# Substitutions in a minibinder against a nitroreductase

The target is a nitroreductase from the Terrabacteria group, possibly a single domain of it.

Target sequence: MARKVQLAPDSWPRQVRDLIRLSNKYLLNPVMLRLAGTKYWYAAVIRHTGRKSGKHYATPVVADRVGDRFIVPLPYGTQVDWLRNVLTAGRARISNRGETYEVVAPEIIDATEALPLLRRDRRRTFERTGIEHFLRVRIS

Starting minibinder: QDEDEDEREERIVRAGAPFFNVSERTIRLFLEFLRSGDPEAANLLLQRMLKSAREAHPEYFRQ

Computed backbone of the complex, before any changes:
Amino acid sequence: MARKVQLAPDSWPRQVRDLIRLSNKYLLNPVMLRLAGTKYWYAAVIRHTGRKSGKHYATPVVADRVGDRFIVPLPYGTQVDWLRNVLTAGRARISNRGETYEVVAPEIIDATEALPLLRRDRRRTFERTGIEHFLRVRIS
Amino acid sequence: QDEDEDEREERIVRAGAPFFNVSERTIRLFLEFLRSGDPEAANLLLQRMLKSAREAHPEYFRQ
């Protein structure tokens, strides 16, 4: 079972637990998984090296290819370990839809800079999510 | 029957907004992304909502 399932603790309000169960129902729906799991798998993976340990890590991300770059939304903000690892190393690898890319020149950009770079349909989607920061990397 | 599902959704929206510390419109948007088959958008928005909930209600989140 490769997909992560969000489990809502019993301490959470019932209606919130229902929301999480509804989310799992749609994301784990057998028809949806068949359509998305082959060519519609939405998570890319960014592989990075721990800045203290030297160990290799893999973090699921959303990555949109635009020309020779990837734009990666940062829904948890800019103070996360994987991002610091990538910024410190100045390089990483991104696996997306079955292809693996070496990427360099990581840069945090805000939505006003990132959104115009995206295709219209993706821009509209990300605008609605309210995400403020993105990682931009260049494919080497 | 359809009314029962609408009522359940409304209860989810009303309880979700204060828990996640977002607008009811944001909860409805999340449900829209789920039903329209856009799991990338749904997941991104859920992650944002969970971050907001953790900041507003840290007592509900485990270490």

All structures and effects on binding described here come from computation, not experiment.

## N43F

Problem: Asn43, in the binder's third helix, only grazes target Tyr42. What does phenylalanine do here?

Solution: The variant is predicted to bind better and becomes the current lead. Phe43 rests against target Tyr42 and Val62, probably covering nonpolar surface that the small amide leaves exposed.

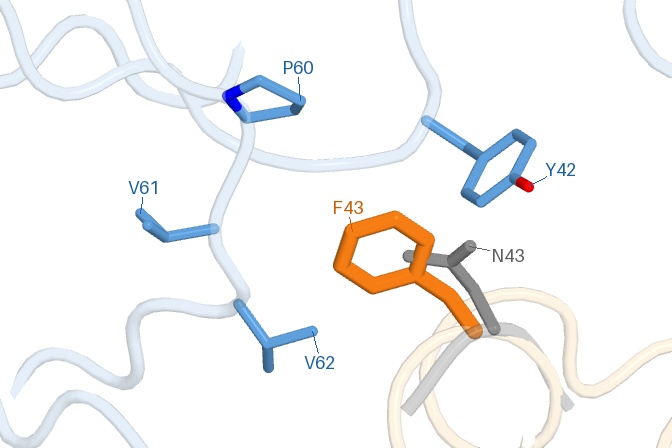
N43F near target Tyr42 and Val62, with the old side chain gray, the new one orange and target residues blue. Only one of the repeated predictions is pictured each time, with dashes for its possible hydrogen bonds; only those that persist from model to model count as bonds in the text.

## K51A

Problem: Binder Lys51, in the same helix, lies against target Tyr76. Does trimming it to alanine matter?

Solution: Predicted binding is about the same, and the current lead keeps lysine. Alanine still reaches Tyr76, suggesting that lysine's length and charge add little.

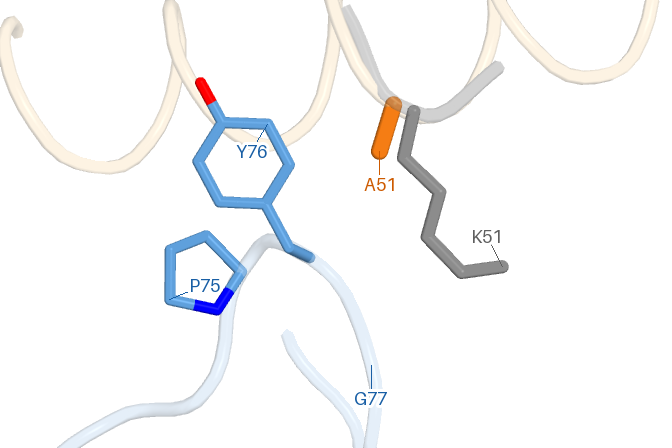
K51A beside target Pro75, Tyr76 and Gly77.

## F30H/K51R

Problem: Phe30, in the binder's second helix, touches target Leu19, while Lys51 meets target Tyr76. How do histidine and arginine compare?

Solution: The pair is predicted to improve binding, and both are kept. His30 hydrogen-bonds to target Ser23, and Arg51 spans target Tyr76 and Gly77. Either the polar pairing or the longer reach could be responsible.

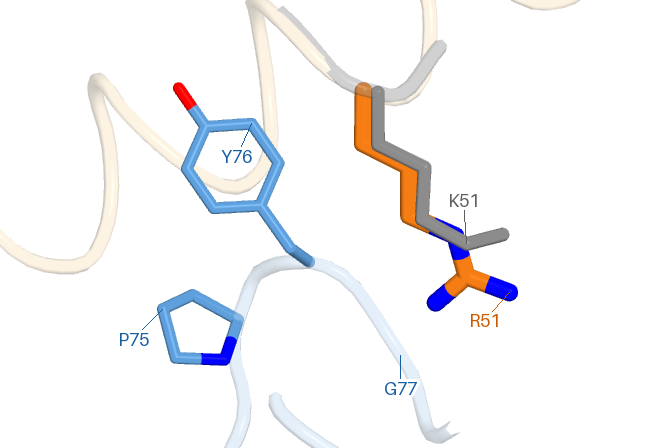
K51R with target Pro75, Tyr76 and Gly77.

## L31E/P39W

Problem: Binder Leu31 brushes target Leu19 and Leu22, and Pro39, at the start of the third helix, touches target Tyr42. What follows from glutamate and tryptophan?

Solution: This variant is a poorer predicted binder and is dropped. Trp39 adds contacts with target Tyr26 and Leu27, while Glu31 stays marginal. A charge beside leucines may be costly, or tryptophan may be too bulky.

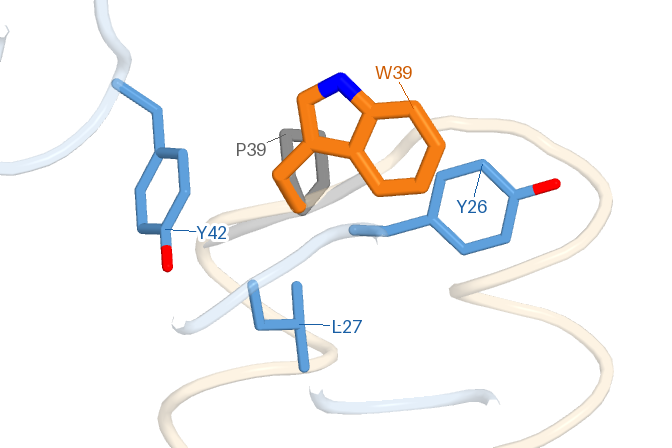
P39W among target Tyr26, Leu27 and Tyr42.

## E32I

Problem: Glu32, in the binder's second helix, forms a salt bridge with target Arg128. How does isoleucine fare?

Solution: It is predicted to bind worse, so glutamate stays. Ile32 makes no lasting target contact, and the lost charge pairing is a plausible cause.

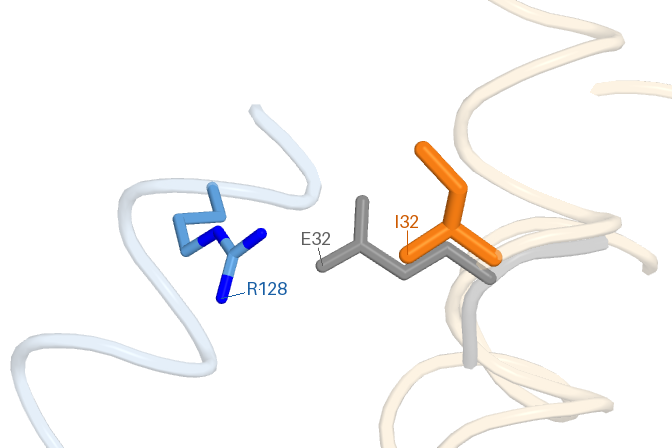
E32I and target Arg128.

## H30Y/R48K

Problem: Binder His30 hydrogen-bonds to target Ser23. Arg48, in the third helix, bonds to the backbone of target Thr129 and touches Gly130. What happens with tyrosine and lysine?

Solution: The variant comes out behind in the prediction and is set aside. Tyr30 keeps the Ser23 bond and adds target Leu19 and Leu27. Lys48 touches target Pro75 and bonds to the backbone of Thr129 and Gly130. These contacts do not explain the decline.

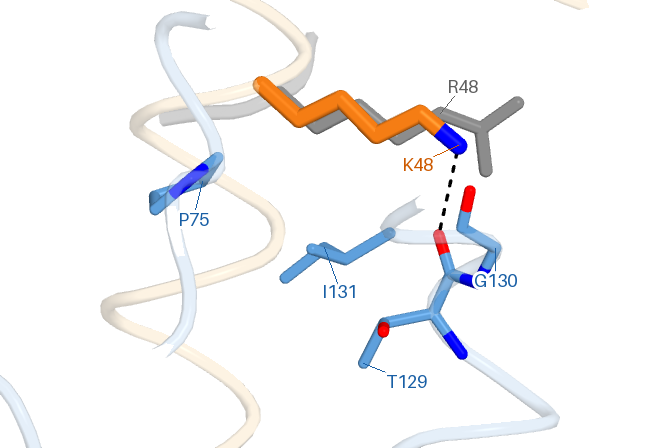
R48K near target Pro75, Thr129 and Gly130.

## L34F/E40Y

Problem: Binder Leu34 nestles against a target helix at Leu22, Ser23, Tyr26 and Leu27. Binder Glu40 touches target Tyr42 and Val62 and pairs with Arg122. What if both become aromatic?

Solution: The variant is predicted to bind far worse, and the current lead stands. It cannot be placed reliably on the target, so its contacts are unknown. Crowding at position 34 or removal of the salt bridge could contribute.

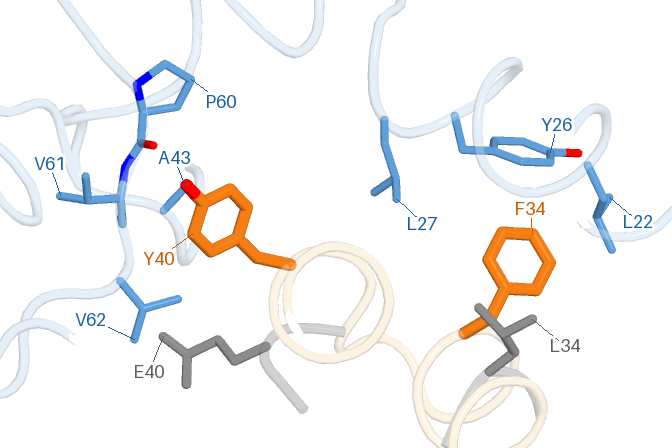
L34F and E40Y with target Leu22, Tyr26, Leu27 and Val62.

## R48N/L50W

Problem: Binder Arg48 holds the target backbone at Thr129, and Leu50 contacts target Gln6 and Trp12. What do asparagine and tryptophan change?

Solution: They are predicted to impair binding severely, and neither is kept. No dependable bound structure emerges. Asparagine may be too short to reach the backbone, or tryptophan too large for leucine's space.

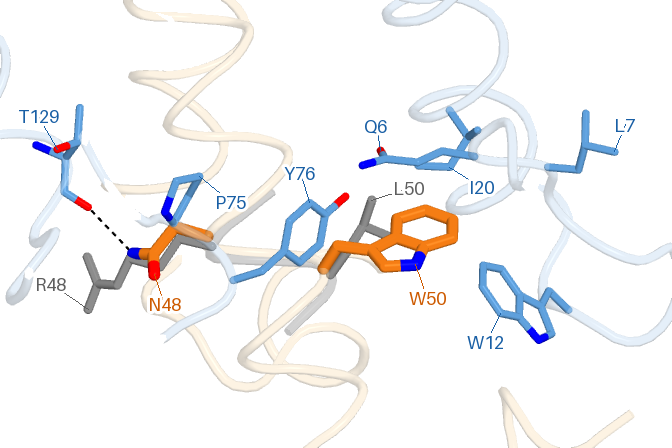
R48N and L50W with target Gln6, Trp12 and Thr129.

## P18A/R51K

Problem: Pro18, in the binder's first helix, has no persistent target contact, while Arg51 lies along target Tyr76 and Gly77. Where do alanine and lysine leave the design?

Solution: In the prediction it scores below the current lead and is discarded. Ala18 also lacks a partner, and Lys51 keeps Tyr76 but loses Gly77. This fits a benefit from arginine's reach, although replacing proline could also alter the first helix.

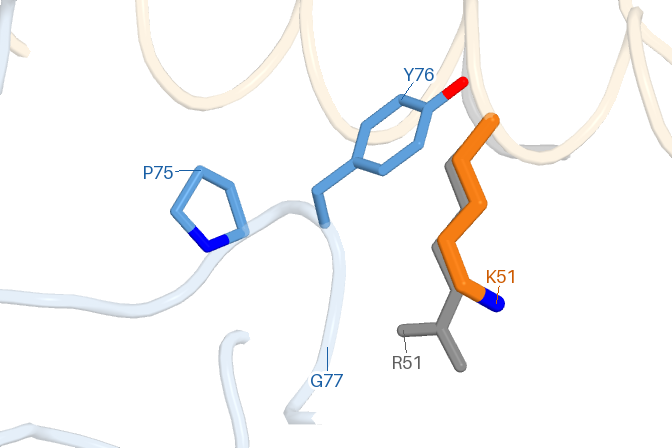
R51K next to target Tyr76 and Gly77.

## P39F

Problem: Binder Pro39 touches target Tyr42. What does phenylalanine do as a lone substitution?

Solution: The variant is a better predicted binder and becomes the current lead. Phe39 contacts target Tyr26, Leu27 and Tyr42. That packing apparently outweighs losses elsewhere, including the salt bridge from binder Glu32 to target Arg128. Tryptophan reaches the same residues, so the L31E/P39W result may reflect its extra bulk or the accompanying glutamate.

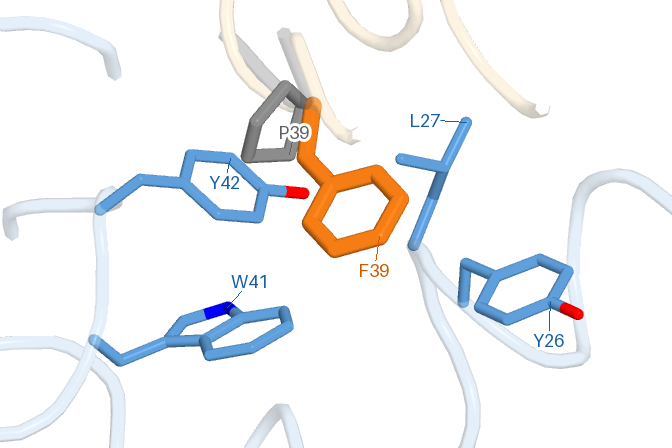
P39F among target Tyr26, Leu27, Trp41 and Tyr42.

## F20Q

Problem: Phe20, in the binder's first helix, sits on target Val16 and Leu19. What is the effect of glutamine?

Solution: The variant comes out far behind in the prediction, so Phe20 stays. Gln20 only skims target Trp12, and the binder shifts, with its Ile12, Ala15 and Phe19 all losing contacts. The ring probably anchors this helix on a nonpolar patch that suits an amide poorly.

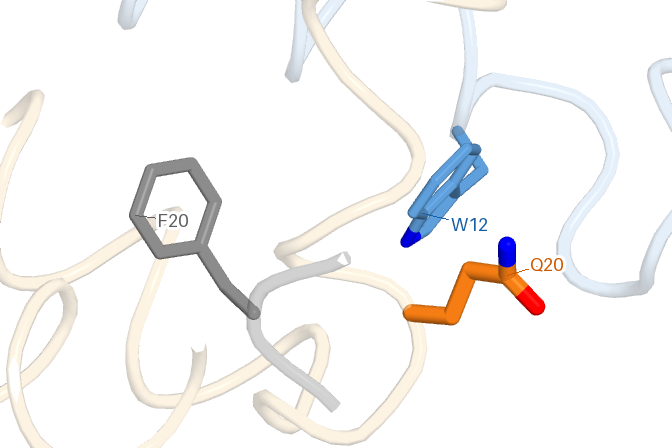
F20Q near target Trp12, with the earlier binder overlaid on the variant's pose.

## L29V/R48Q

Problem: Binder Leu29 lightly contacts target Arg128, and Arg48 engages target Thr129 and Gly130. How do valine and glutamine perform?

Solution: The result is a far poorer predicted binder and is not kept. Without a trustworthy placement, contacts offer no explanation. Arg48 is the likelier source of the loss, given its closer engagement, but valine's low helix propensity could matter too.

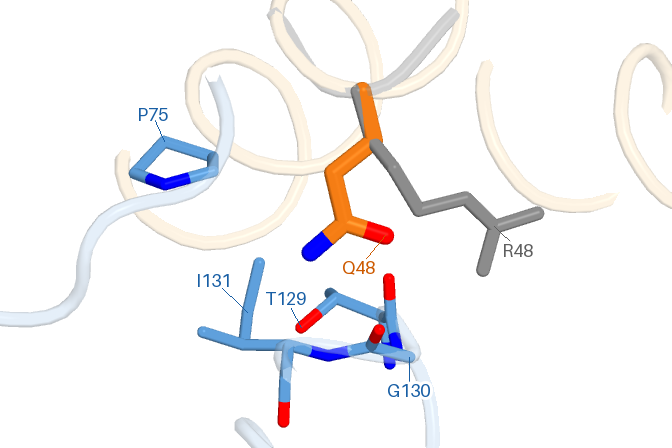
R48Q near target Thr129 and Gly130, with the variant overlaid on the earlier pose.

## A15P

Problem: Ala15, in the binder's first helix, meets target Gln15. What does proline do there?

Solution: It is predicted to impair binding, and alanine remains. Pro15 still touches Gln15, but binder Leu31 loses target Leu19. Proline lacks the backbone NH used in helical hydrogen bonds and may distort the helix.

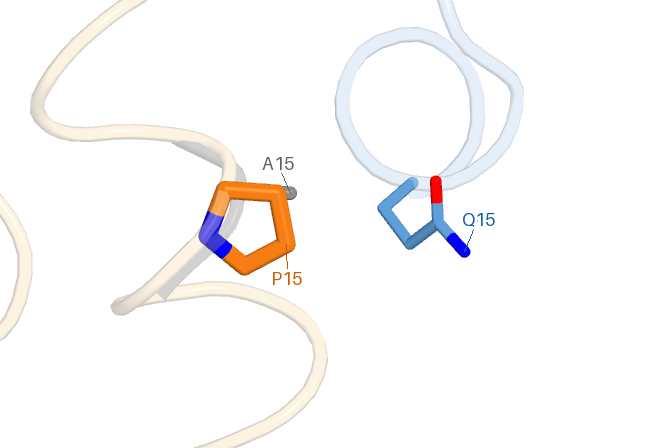
A15P beside target Gln15.

## L46A/R48Q

Problem: Binder Leu46 makes glancing contact with target Ile20, Ser23 and Leu27, while Arg48 bonds to target Thr129 and touches Gly130. What comes of alanine and glutamine?

Solution: The variant scores far below the current lead in the prediction and is dropped. Ala46 grazes only Leu27. Gln48 keeps the backbone bond but now lies against target Pro75 and Ile131, and binder Tyr60 loses its backbone bond to target Trp12. Suspicion again falls on replacing Arg48, though no variant tests that alone.

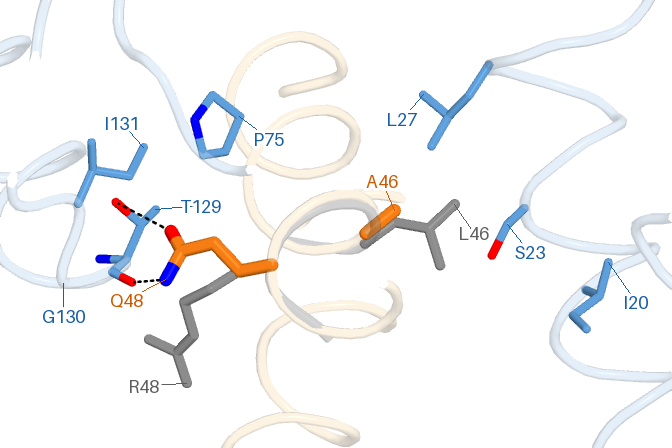
L46A and R48Q with target Leu27, Pro75, Thr129 and Ile131.

## I12L/F33D

Problem: Binder Ile12, in the first helix, touches target Leu19, and Phe33, in the second, leans on target Arg128. How do leucine and aspartate compare?

Solution: This variant comes out ahead in the prediction and becomes the current lead. Leu12 reaches target Gln15, Asp18 and Leu19, and Asp33 forms a salt bridge with Arg128. Binder Arg51 also gains one with target Glu132. Broader packing and charge pairing may both help, but their shares cannot be separated.

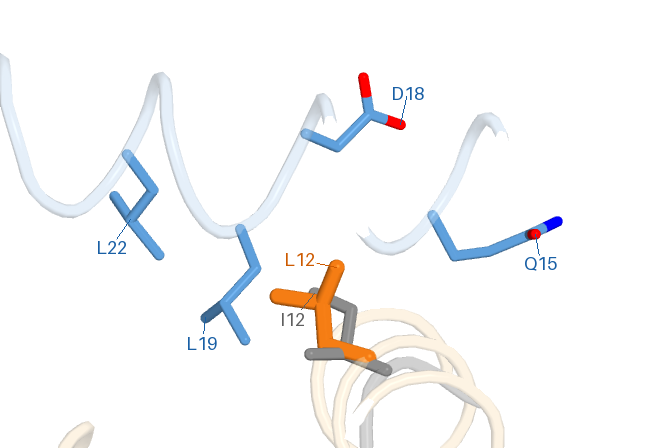
I12L with target Gln15, Asp18 and Leu19.

## L44W

Problem: Leu44, in the binder's third helix, sits among target Val62, Pro73, Pro75, Phe126 and Ile131. How does this nonpolar pocket respond to tryptophan?

Solution: The variant is predicted to bind far worse, so leucine stays. Trp44 gains target Thr125 and Thr129 but loses Pro75. Binder Asp33 loses its salt bridge, and binder Arg48 ends up near the like-charged target Arg128. The large ring probably overfills the pocket and displaces neighbouring contacts.

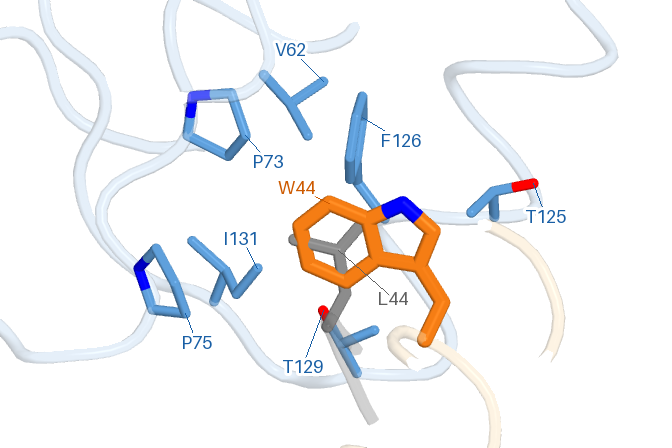
L44W among target Val62, Pro73, Phe126 and Ile131.

## L34W/L45Y

Problem: Binder Leu34 contacts target Ser23, Tyr26 and Leu27, and Leu45 touches target Thr129. What do tryptophan and tyrosine bring?

Solution: They are predicted to impair binding greatly and are not adopted. The bound arrangement is too uncertain to interpret. Together with L34F/E40Y, this suggests limited room at position 34, although each variant carries a second substitution.

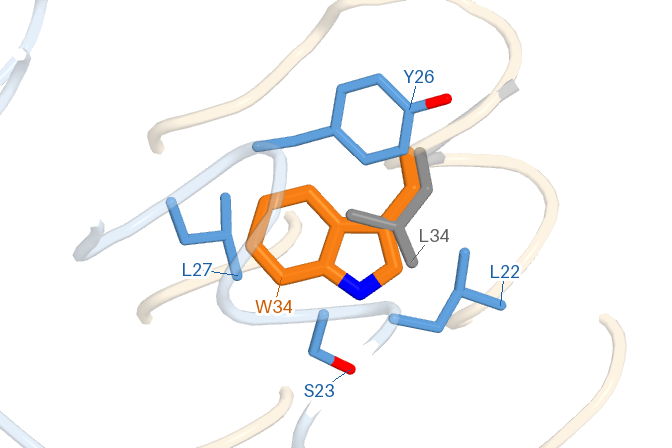
L34W near target Ser23, Tyr26 and Leu27, with the variant overlaid on the earlier pose.

## F39I/Y60F

Problem: Binder Phe39 covers target Tyr26, Leu27 and Tyr42. Tyr60, in the binder's tail, touches target Ser11, Trp12 and Pro13, with a backbone bond to Trp12. How do isoleucine and phenylalanine fare?

Solution: The variant is a poorer predicted binder, leaving the current lead in place. Ile39 loses Tyr26, and Phe60 loses Pro13 while keeping the backbone bond. Thinner packing at either site could account for this.

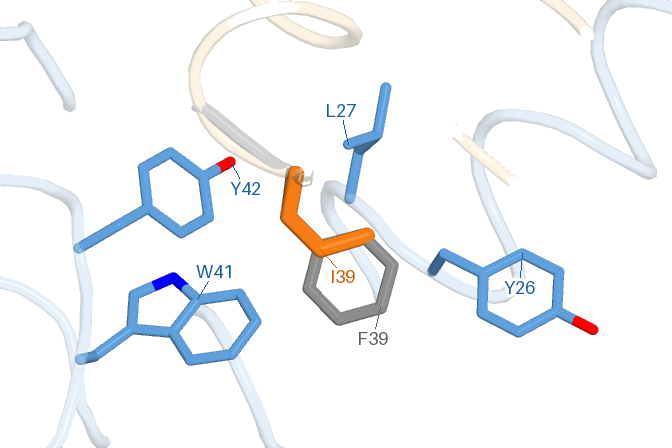
F39I with target Tyr26, Leu27 and Tyr42.

## The resulting design

The best design carries I12L/F30H/F33D/P39F/N43F/K51R and is predicted to bind far better than the start, with a confidently modelled interface.

Final sequence: QDEDEDEREERLVRAGAPFFNVSERTIRLHLEDLRSGDFEAAFLLLQRMLRSAREAHPEYFRQ

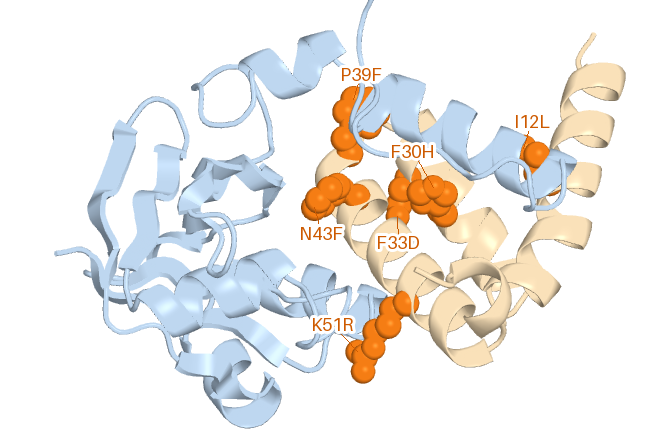
The final complex, with the target pale blue, the binder pale orange and side chains that differ from the start as orange spheres.

## What this target wants from a binder

The predictions favor nonpolar side chains sized to each site. On the binder, that means Phe20 against target Val16 and Leu19, Phe39 and Phe43 around target Tyr42, and Leu44 in the pocket by target Phe126. Paired substitutions give less direct support to leucine at binder positions 12 and 34 and tyrosine at 60.

Around this packing, the favored designs match polar partners: binder His30 with target Ser23, Asp33 with target Arg128, Arg48 with the target backbone at Thr129 and Gly130, and Arg51 with target Tyr76 and Glu132. These preferences also rest on paired substitutions.

The predictions argue against glutamine at binder position 20, proline at 15, isoleucine at 32 and tryptophan at 44, and more tentatively against aromatic rings at 34 or replacing Arg48. Extra contacts alone do not ensure better predicted binding.